User: An asparagine on my target, a DUF3427 domain-containing protein from Candidatus Binatus sp., hydrogen-bonds to the backbone of a minibinder. What surrounds it?

Target: MNLKSASEKLKVGEIYSRKSLREIFPTSDATLNTGVFRPKNYSSIWLFVTRKKAPNQPKYVDYLAGKTLHWQGQTSGKSDLMIVEHKSRDLELLLFYREEPKQYADSGFRYLGPVEYVTHNPGHPSSFTLRLKA

Starting binder: MLVFNVKDFDDKAADELWDYLFEEMNKSDDFKKLDDFDIDMYYNRDNGEFIIDLTPDGDDDDDPELELLEREFERRMREFLERRRRRQ

The predicted pose of the binder on its target:
Amino acid sequence: MNLKSASEKLKVGEIYSRKSLREIFPTSDATLNTGVFRPKNYSSIWLFVTRKKAPNQPKYVDYLAGKTLHWQGQTSGKSDLMIVEHKSRDLELLLFYREEPKQYADSGFRYLGPVEYVTHNPGHPSSFTLRLKA
Amino acid sequence: MLVFNVKDFDDKAADELWDYLFEEMNKSDDFKKLDDFDIDMYYNRDNGEFIIDLTPDGDDDDDPELELLEREFERRMREFLERRRRRQ
Repeated sequence: MNLKSASEKLKVGEIYSRKSLREIFPTSDATLNTGVFRPKNYSSIWLFVTRKKAPNQPKYVDYLAGKTLHWQGQTSGKSDLMIVEHKSRDLELLLFYREEPKQYADSGFRYLGPVEYVTHNPGHPSSFTLRLKA
Repeated sequence: MLVFNVKDFDDKAADELWDYLFEEMNKSDDFKKLDDFDIDMYYNRDNGEFIIDLTPDGDDDDDPELELLEREFERRMREFLERRRRRQ
């Protein structure tokens, strides 16, 4: 079954808020407000990542370094398997990234395009390494 | 952060609660302001706690909408647990 590609409606480098995404992809699904969202009828998983330090530590744990995203997944792990297997499941992983909650208007994120799973350390949350596809 | 003691839950019951809460969030106007919050919900199997963690988008830790949302989650939690007890 070929579901639609969500990335076809998005422009790399553009700023999207959750409000503007709800206009482009109509949904009342509150999971959009989690860090991981699966739009209905699309073969994609969206990652909303804000750069973040570990508690009581100076180093970042959620951050983009060049093309490599270091990201702590959901504490629940509910989407971990689908992220790990996204290629075999024919799912896009789409990255929306900001360096702080107020970096962009309306609590928006810069859409950086698709990423690929590279590896992870399992946990609660898992620690993922993902890479921008260019 | 809301913490609920549900120490008799297994993973299936925790998933059912997660789904119930999101279904309630999606259908009720009481949760209209959730767009202003990041949401993390999970079951901690080590201590039997279900966590609902709402973080405002921004740096205002005293958001009055947070308290209202937490009250609505508490009400839905009580409803879920009451229905579950009746089914046992």

Reply: That is target Asn33, which meets the backbone of binder Leu34, Asp35, Phe37 and Ile39. The binder's first helix lies against target Ala30, Thr31 and Lys78, while its aspartates pair with target Arg18, Arg22 and Arg98. All structures and outcomes here are computer predictions, not laboratory measurements.

User: What does p.Asp40Glu do in the first trial?

Reply: Computed binding stays about level. Binder Asp40, on the second strand, only grazes target Thr75. The longer glutamate reaches it with a hydrogen bond, to no clear benefit, so the starting binder remains the working design.

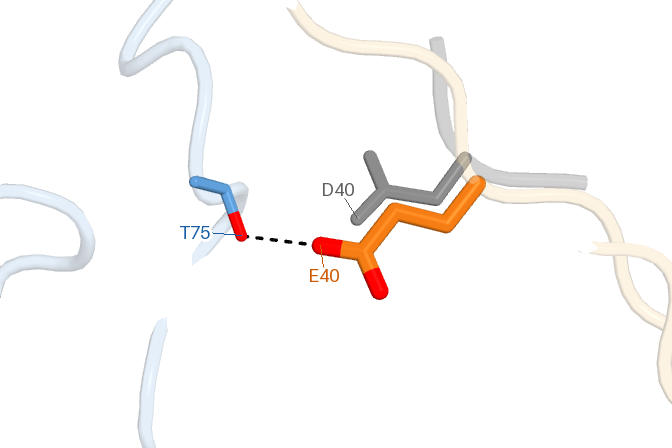
The p.Asp40Glu site beside target Thr75, with the old side chain gray, the new one orange and target residues blue. The close-ups each come from a single predicted structure, whose polar contacts are dashed; the description keeps to bonds found in a majority of the models.

User: And p.Asp35Glu + p.Phe37Leu?

Reply: Computed binding goes down, and neither mutation is kept. Binder Asp35, in the second helix, ordinarily forms a salt bridge with target Arg22, and both positions bond to target Asn33 through their backbone. The variant cannot be placed reliably, so its contacts are unknown.

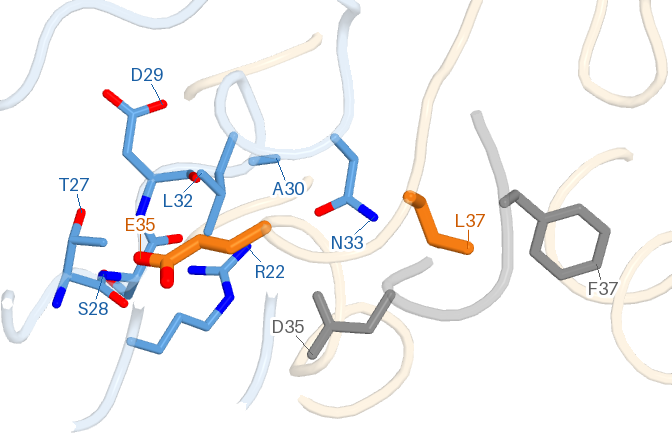
The p.Asp35Glu + p.Phe37Leu variant laid onto the earlier pose, near target Arg22 and Asn33.

User: What about p.Phe37Leu + p.Gly58Arg?

Reply: It is predicted to bind more weakly and is dropped. Binder Gly58 sits in a loop skimming target Pro101 and Lys102, but the variant has no dependable placement. Both weakened pairs share Leu37, which suggests, without isolating it, that the phenyl ring matters.

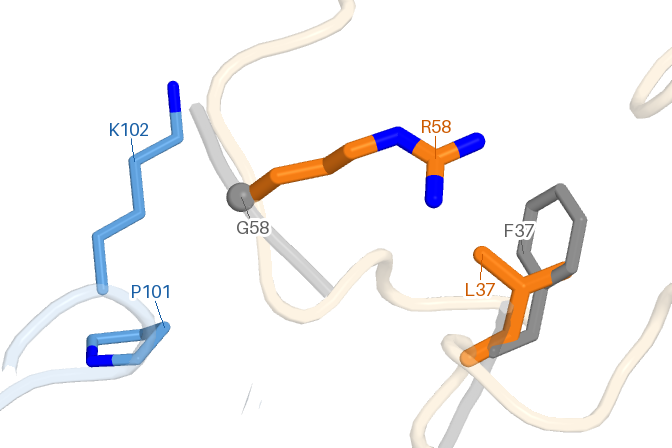
The p.Phe37Leu + p.Gly58Arg variant on the earlier pose, with target Pro101 and Lys102.

User: How does p.Ile39Leu + p.Asp59Tyr fare?

Reply: Predicted binding is much the same, so the working design stands. Binder Leu39 keeps the backbone pairing with target Asn33 but loses isoleucine's packing there, and binder Asp35 loses its bond to that asparagine. In the binder loop, Tyr59 rests against target Pro101.

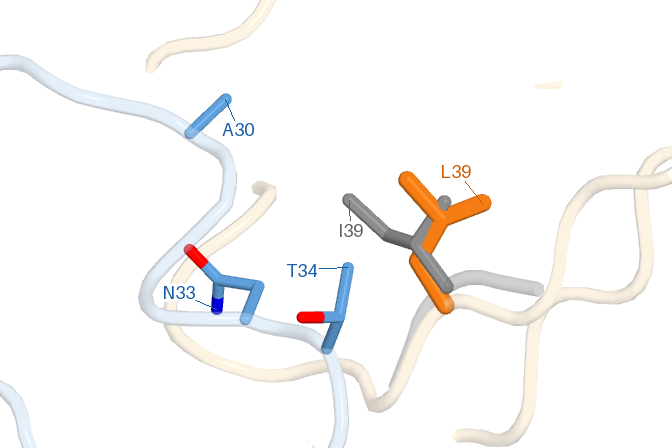
Binder p.Ile39Leu among target Ala30, Asn33 and Thr34.

User: And p.Asp40Asn + p.Gly58Arg?

Reply: Computed binding hardly moves, and the pair is left behind. Neither new side chain holds a lasting contact. Binder Asp57 trades its salt bridge with target Arg98 for a backbone hydrogen bond to target Ser107.

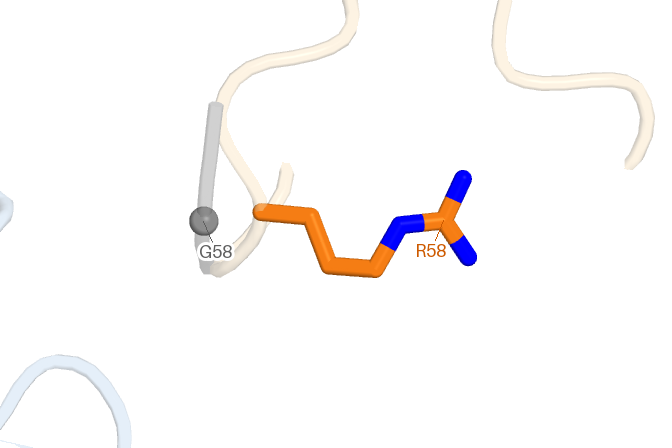
The p.Gly58Arg site, with the old binder laid onto the new pose.

User: What happens with p.Phe22Leu + p.Met41Leu + p.Tyr42Asp + p.Asp59Glu?

Reply: Computed binding goes down, so the set is discarded. In the working design, Phe22 covers target Ala30, Thr31 and Thr34, and binder Tyr42 lies on target Thr75 and Ser76; the other two positions make only glancing contact. Without a trustworthy pose, no single mutation can be blamed.

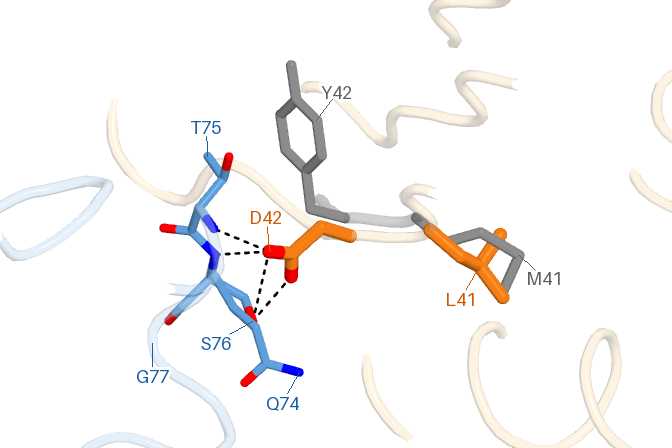
Binder p.Met41Leu + p.Tyr42Asp beside target Thr75 and Ser76.

User: What about p.Asp38Glu?

Reply: It is predicted to bind more tightly and becomes the working design. On the binder strand, Asp38 pairs with target Arg18, whereas Glu38 bridges both Arg18 and Arg98, plausibly satisfying this positive patch better. Binder Asp57 also gains a backbone bond to target Ser107.

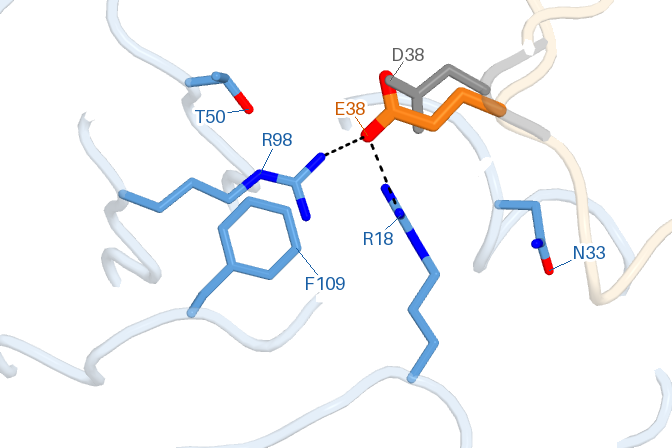
Binder p.Asp38Glu with target Arg18, Asn33 and Arg98.

User: And p.Asp15Ser?

Reply: Computed binding holds steady, and Asp15 stays. This first-helix position exchanges a salt bridge with target Lys78 for a hydrogen bond, so its charge seems dispensable.

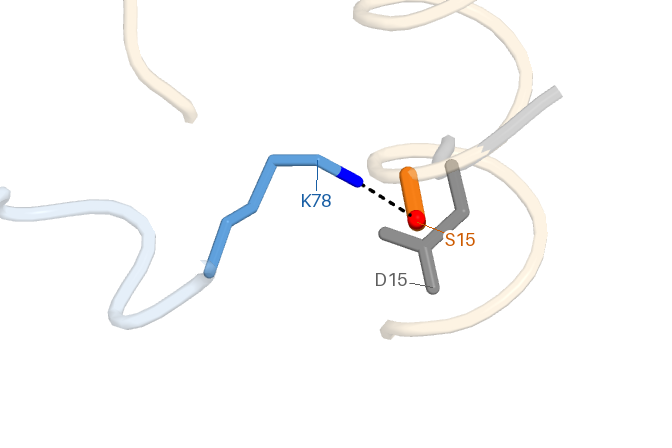
Binder p.Asp15Ser next to target Lys78.

User: What does p.Tyr42Lys do?

Reply: Predicted binding is essentially unchanged, and the mutation is not adopted. Lysine still leans on target Thr75 but gives up Ser76, suggesting that the ring is not essential here.

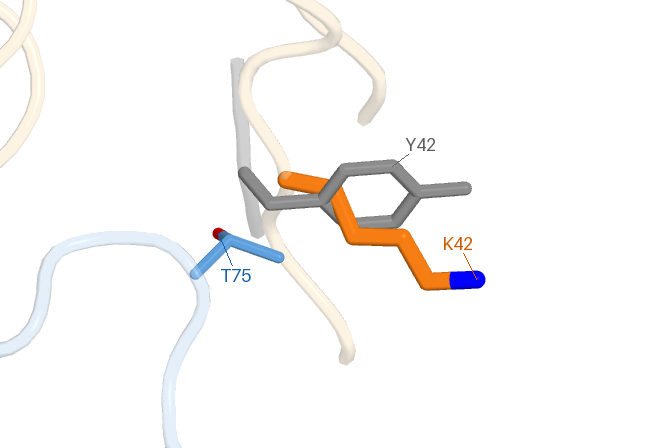
Binder p.Tyr42Lys by target Thr75, with the old binder on the new pose.

User: How about p.Phe22Leu + p.Leu34Ile + p.Glu38Asp + p.Asp57Asn?

Reply: Computed binding goes up, and all four enter the working design. Binder Leu22 still covers target Ala30 and Thr31, Ile34 remains peripheral, and the restored Asp38 now reaches both target Arg18 and Arg98. Neutral Asn57 surrenders its bridges to those arginines, perhaps easing crowding between the binder's acids. Binder Ile39 gains packing on target Thr34 and binder Gly58 a backbone bond to target Lys102, while binder Tyr42 leaves target Thr75. No mutation can take sole credit.

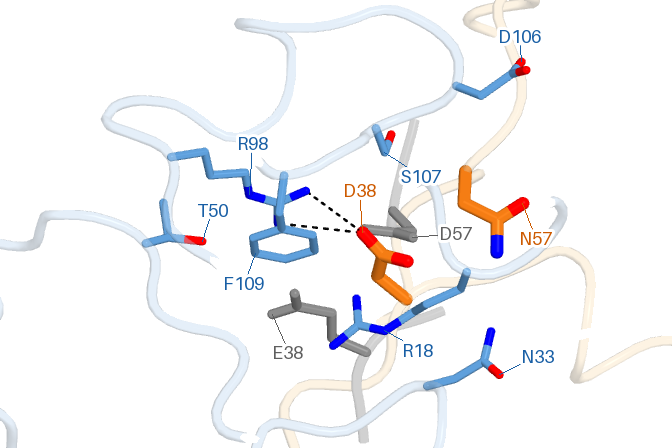
Binder p.Glu38Asp + p.Asp57Asn near target Arg18, Arg98 and Ser107.

User: And p.Asp36Asn + p.Arg45Tyr?

Reply: This variant is predicted to bind more tightly, and both mutations carry forward. Binder position 36 has no stable contact either way. In a binder loop, Arg45 touches target His124, while Tyr45 lies against both His124 and Thr75. The flat ring may help, though this trial does not isolate it.

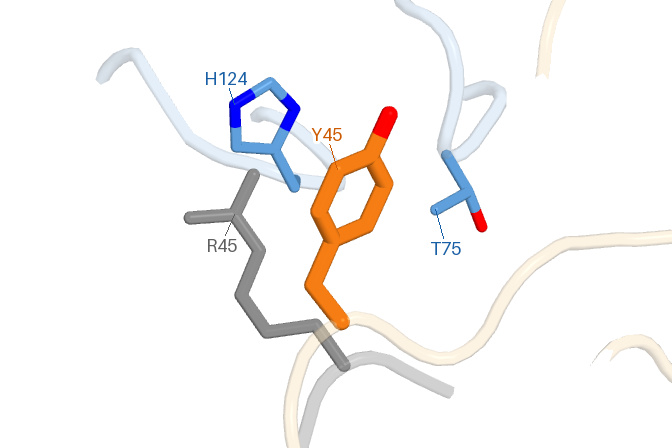
Binder p.Arg45Tyr with target Thr75 and His124.

User: What about p.Asp19Gly + p.Phe37Trp + p.Tyr45Phe + p.Gly58Glu?

Reply: Computed binding goes down sharply, and the working design stands. Glycine removes the acid with which binder Asp19 now pairs with target Lys78, and may loosen the helix. The other positions normally contact target Asn33, Thr75, His124 and Lys102. No reliable pose emerges, so the cause stays open.

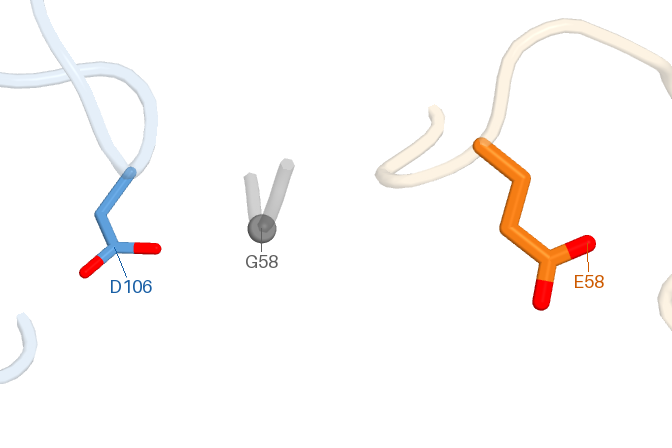
Binder p.Gly58Glu near target Asp106, with the variant on the earlier pose.

User: And p.Asp11Leu + p.Leu22Tyr + p.Ile39Asn + p.Asp59Leu?

Reply: It is predicted to bind far more weakly and is set aside. Binder Leu22 and Ile39 provide nonpolar packing around target Ala30, Thr31, Asn33 and Thr34, which more polar replacements might disturb. Binder Asp59 bonds to the backbone of target Asp106, and binder Asp11 brushes target His124. The new contacts are too uncertain to separate these effects.

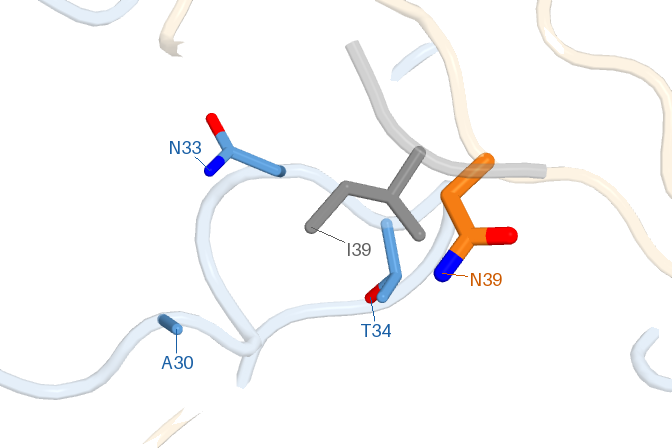
Binder p.Ile39Asn among target Ala30, Asn33 and Thr34.

User: How does p.Trp18Glu + p.Phe31Gln fare?

Reply: Computed binding goes down steeply, so neither stays. Binder Trp18 lies against target Thr31 and Lys78, whereas Glu18 holds nothing, and binder Met25 loses target Ala30. New hydrogen bonds from binder Gln31, Asp11 and Asp15 to target Ser28, His124 and Ser76, respectively, apparently cannot replace that packing.

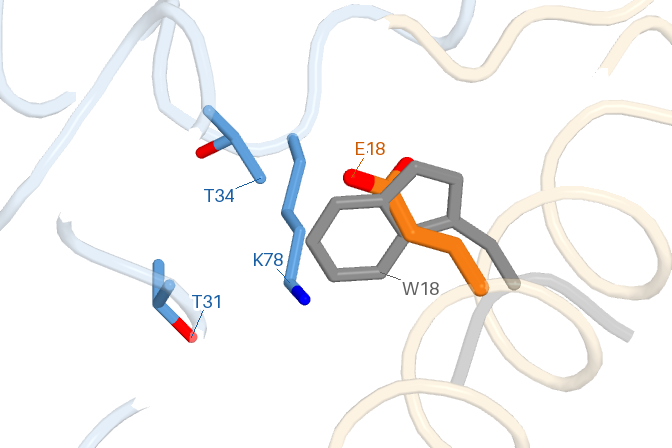
Binder p.Trp18Glu with target Thr31, Thr34 and Lys78.

User: What about p.Asp40Asn alone?

Reply: Predicted binding barely shifts, and Asp40 remains. Neither side chain engages the target consistently, although binder Asn26 gains a hydrogen bond to target Asp29.

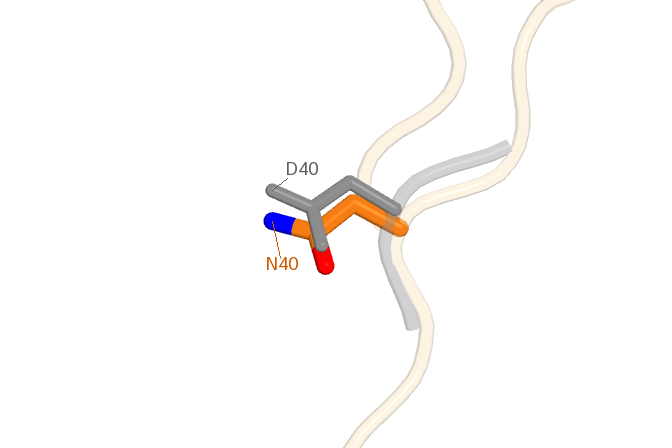
The binder's p.Asp40Asn site.

User: And p.Asn57Gly?

Reply: The variant is predicted to bind much more weakly and is dropped. In the working design, the backbone of Asn57 bonds to target Ser107; glycine merely brushes target Lys102 and Ser107. Its flexibility may unsettle a loop shape that asparagine or aspartate supports.

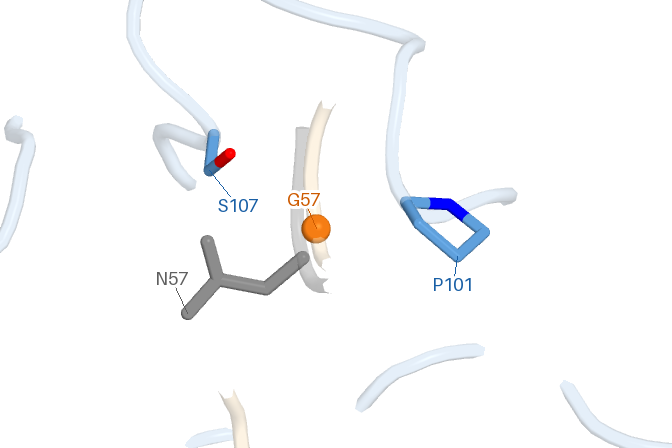
Binder p.Asn57Gly near target Pro101 and Ser107, with the old binder on the new pose.

User: What does p.Phe37Lys + p.Asn57Gly do?

Reply: Computed binding goes down a long way, and the pair is not kept. The binder docks differently: instead of bonding to target Asn33, its Lys37 meets target Asp62, Gln72 and Gln74, close to the like-charged Lys53. Binder Gly57 just grazes target Lys78. Since that glycine is very costly alone, lysine's share is unclear.

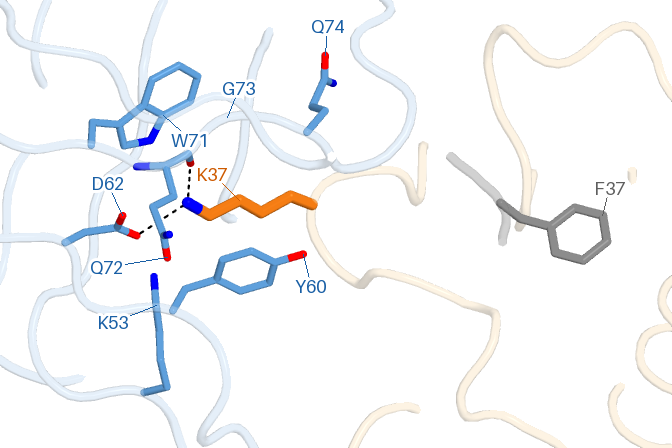
Binder p.Phe37Lys near target Lys53, Asp62 and Gln74, with the old binder on the new pose.

User: Which design is best overall?

Reply: The one carrying p.Phe22Leu + p.Leu34Ile + p.Asp36Asn + p.Arg45Tyr + p.Asp57Asn. It is predicted to bind far more tightly than the start, with a confidently modelled interface.

Final binder: MLVFNVKDFDDKAADELWDYLLEEMNKSDDFKKIDNFDIDMYYNYDNGEFIIDLTPNGDDDDDPELELLEREFERRMREFLERRRRRQ

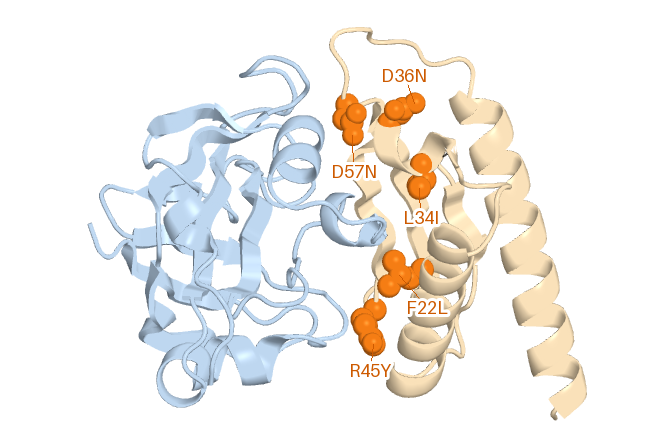
The final complex, target pale blue and binder pale orange, with side chains that differ from the start as orange spheres.

User: What does this target want from a binder?

Reply: The predictions favor a binder backbone that meets target Asn33 at positions 35, 37 and 39, with phenylalanine at 37 and a branched nonpolar residue at 39. Alongside, they favor a hydrophobic helix face, with Trp18, leucine or phenylalanine at 22, and Met25 covering target Ala30, Thr31 and Lys78.

Binder acids complement the target's positive charges: 38 faces Arg18 and Arg98, 35 faces Arg22, 19 faces Lys78, and 61 faces Lys102. The favored design also sets Tyr45 against target Thr75 and His124, and its Asn57–Gly58 backbone against target Ser107 and Lys102.

Binder positions 15, 40 and 42 tolerate some change. The predictions argue against glycine at 57 and, less certainly because those mutations come in groups, against replacing Trp18 or Phe37 or making position 39 polar.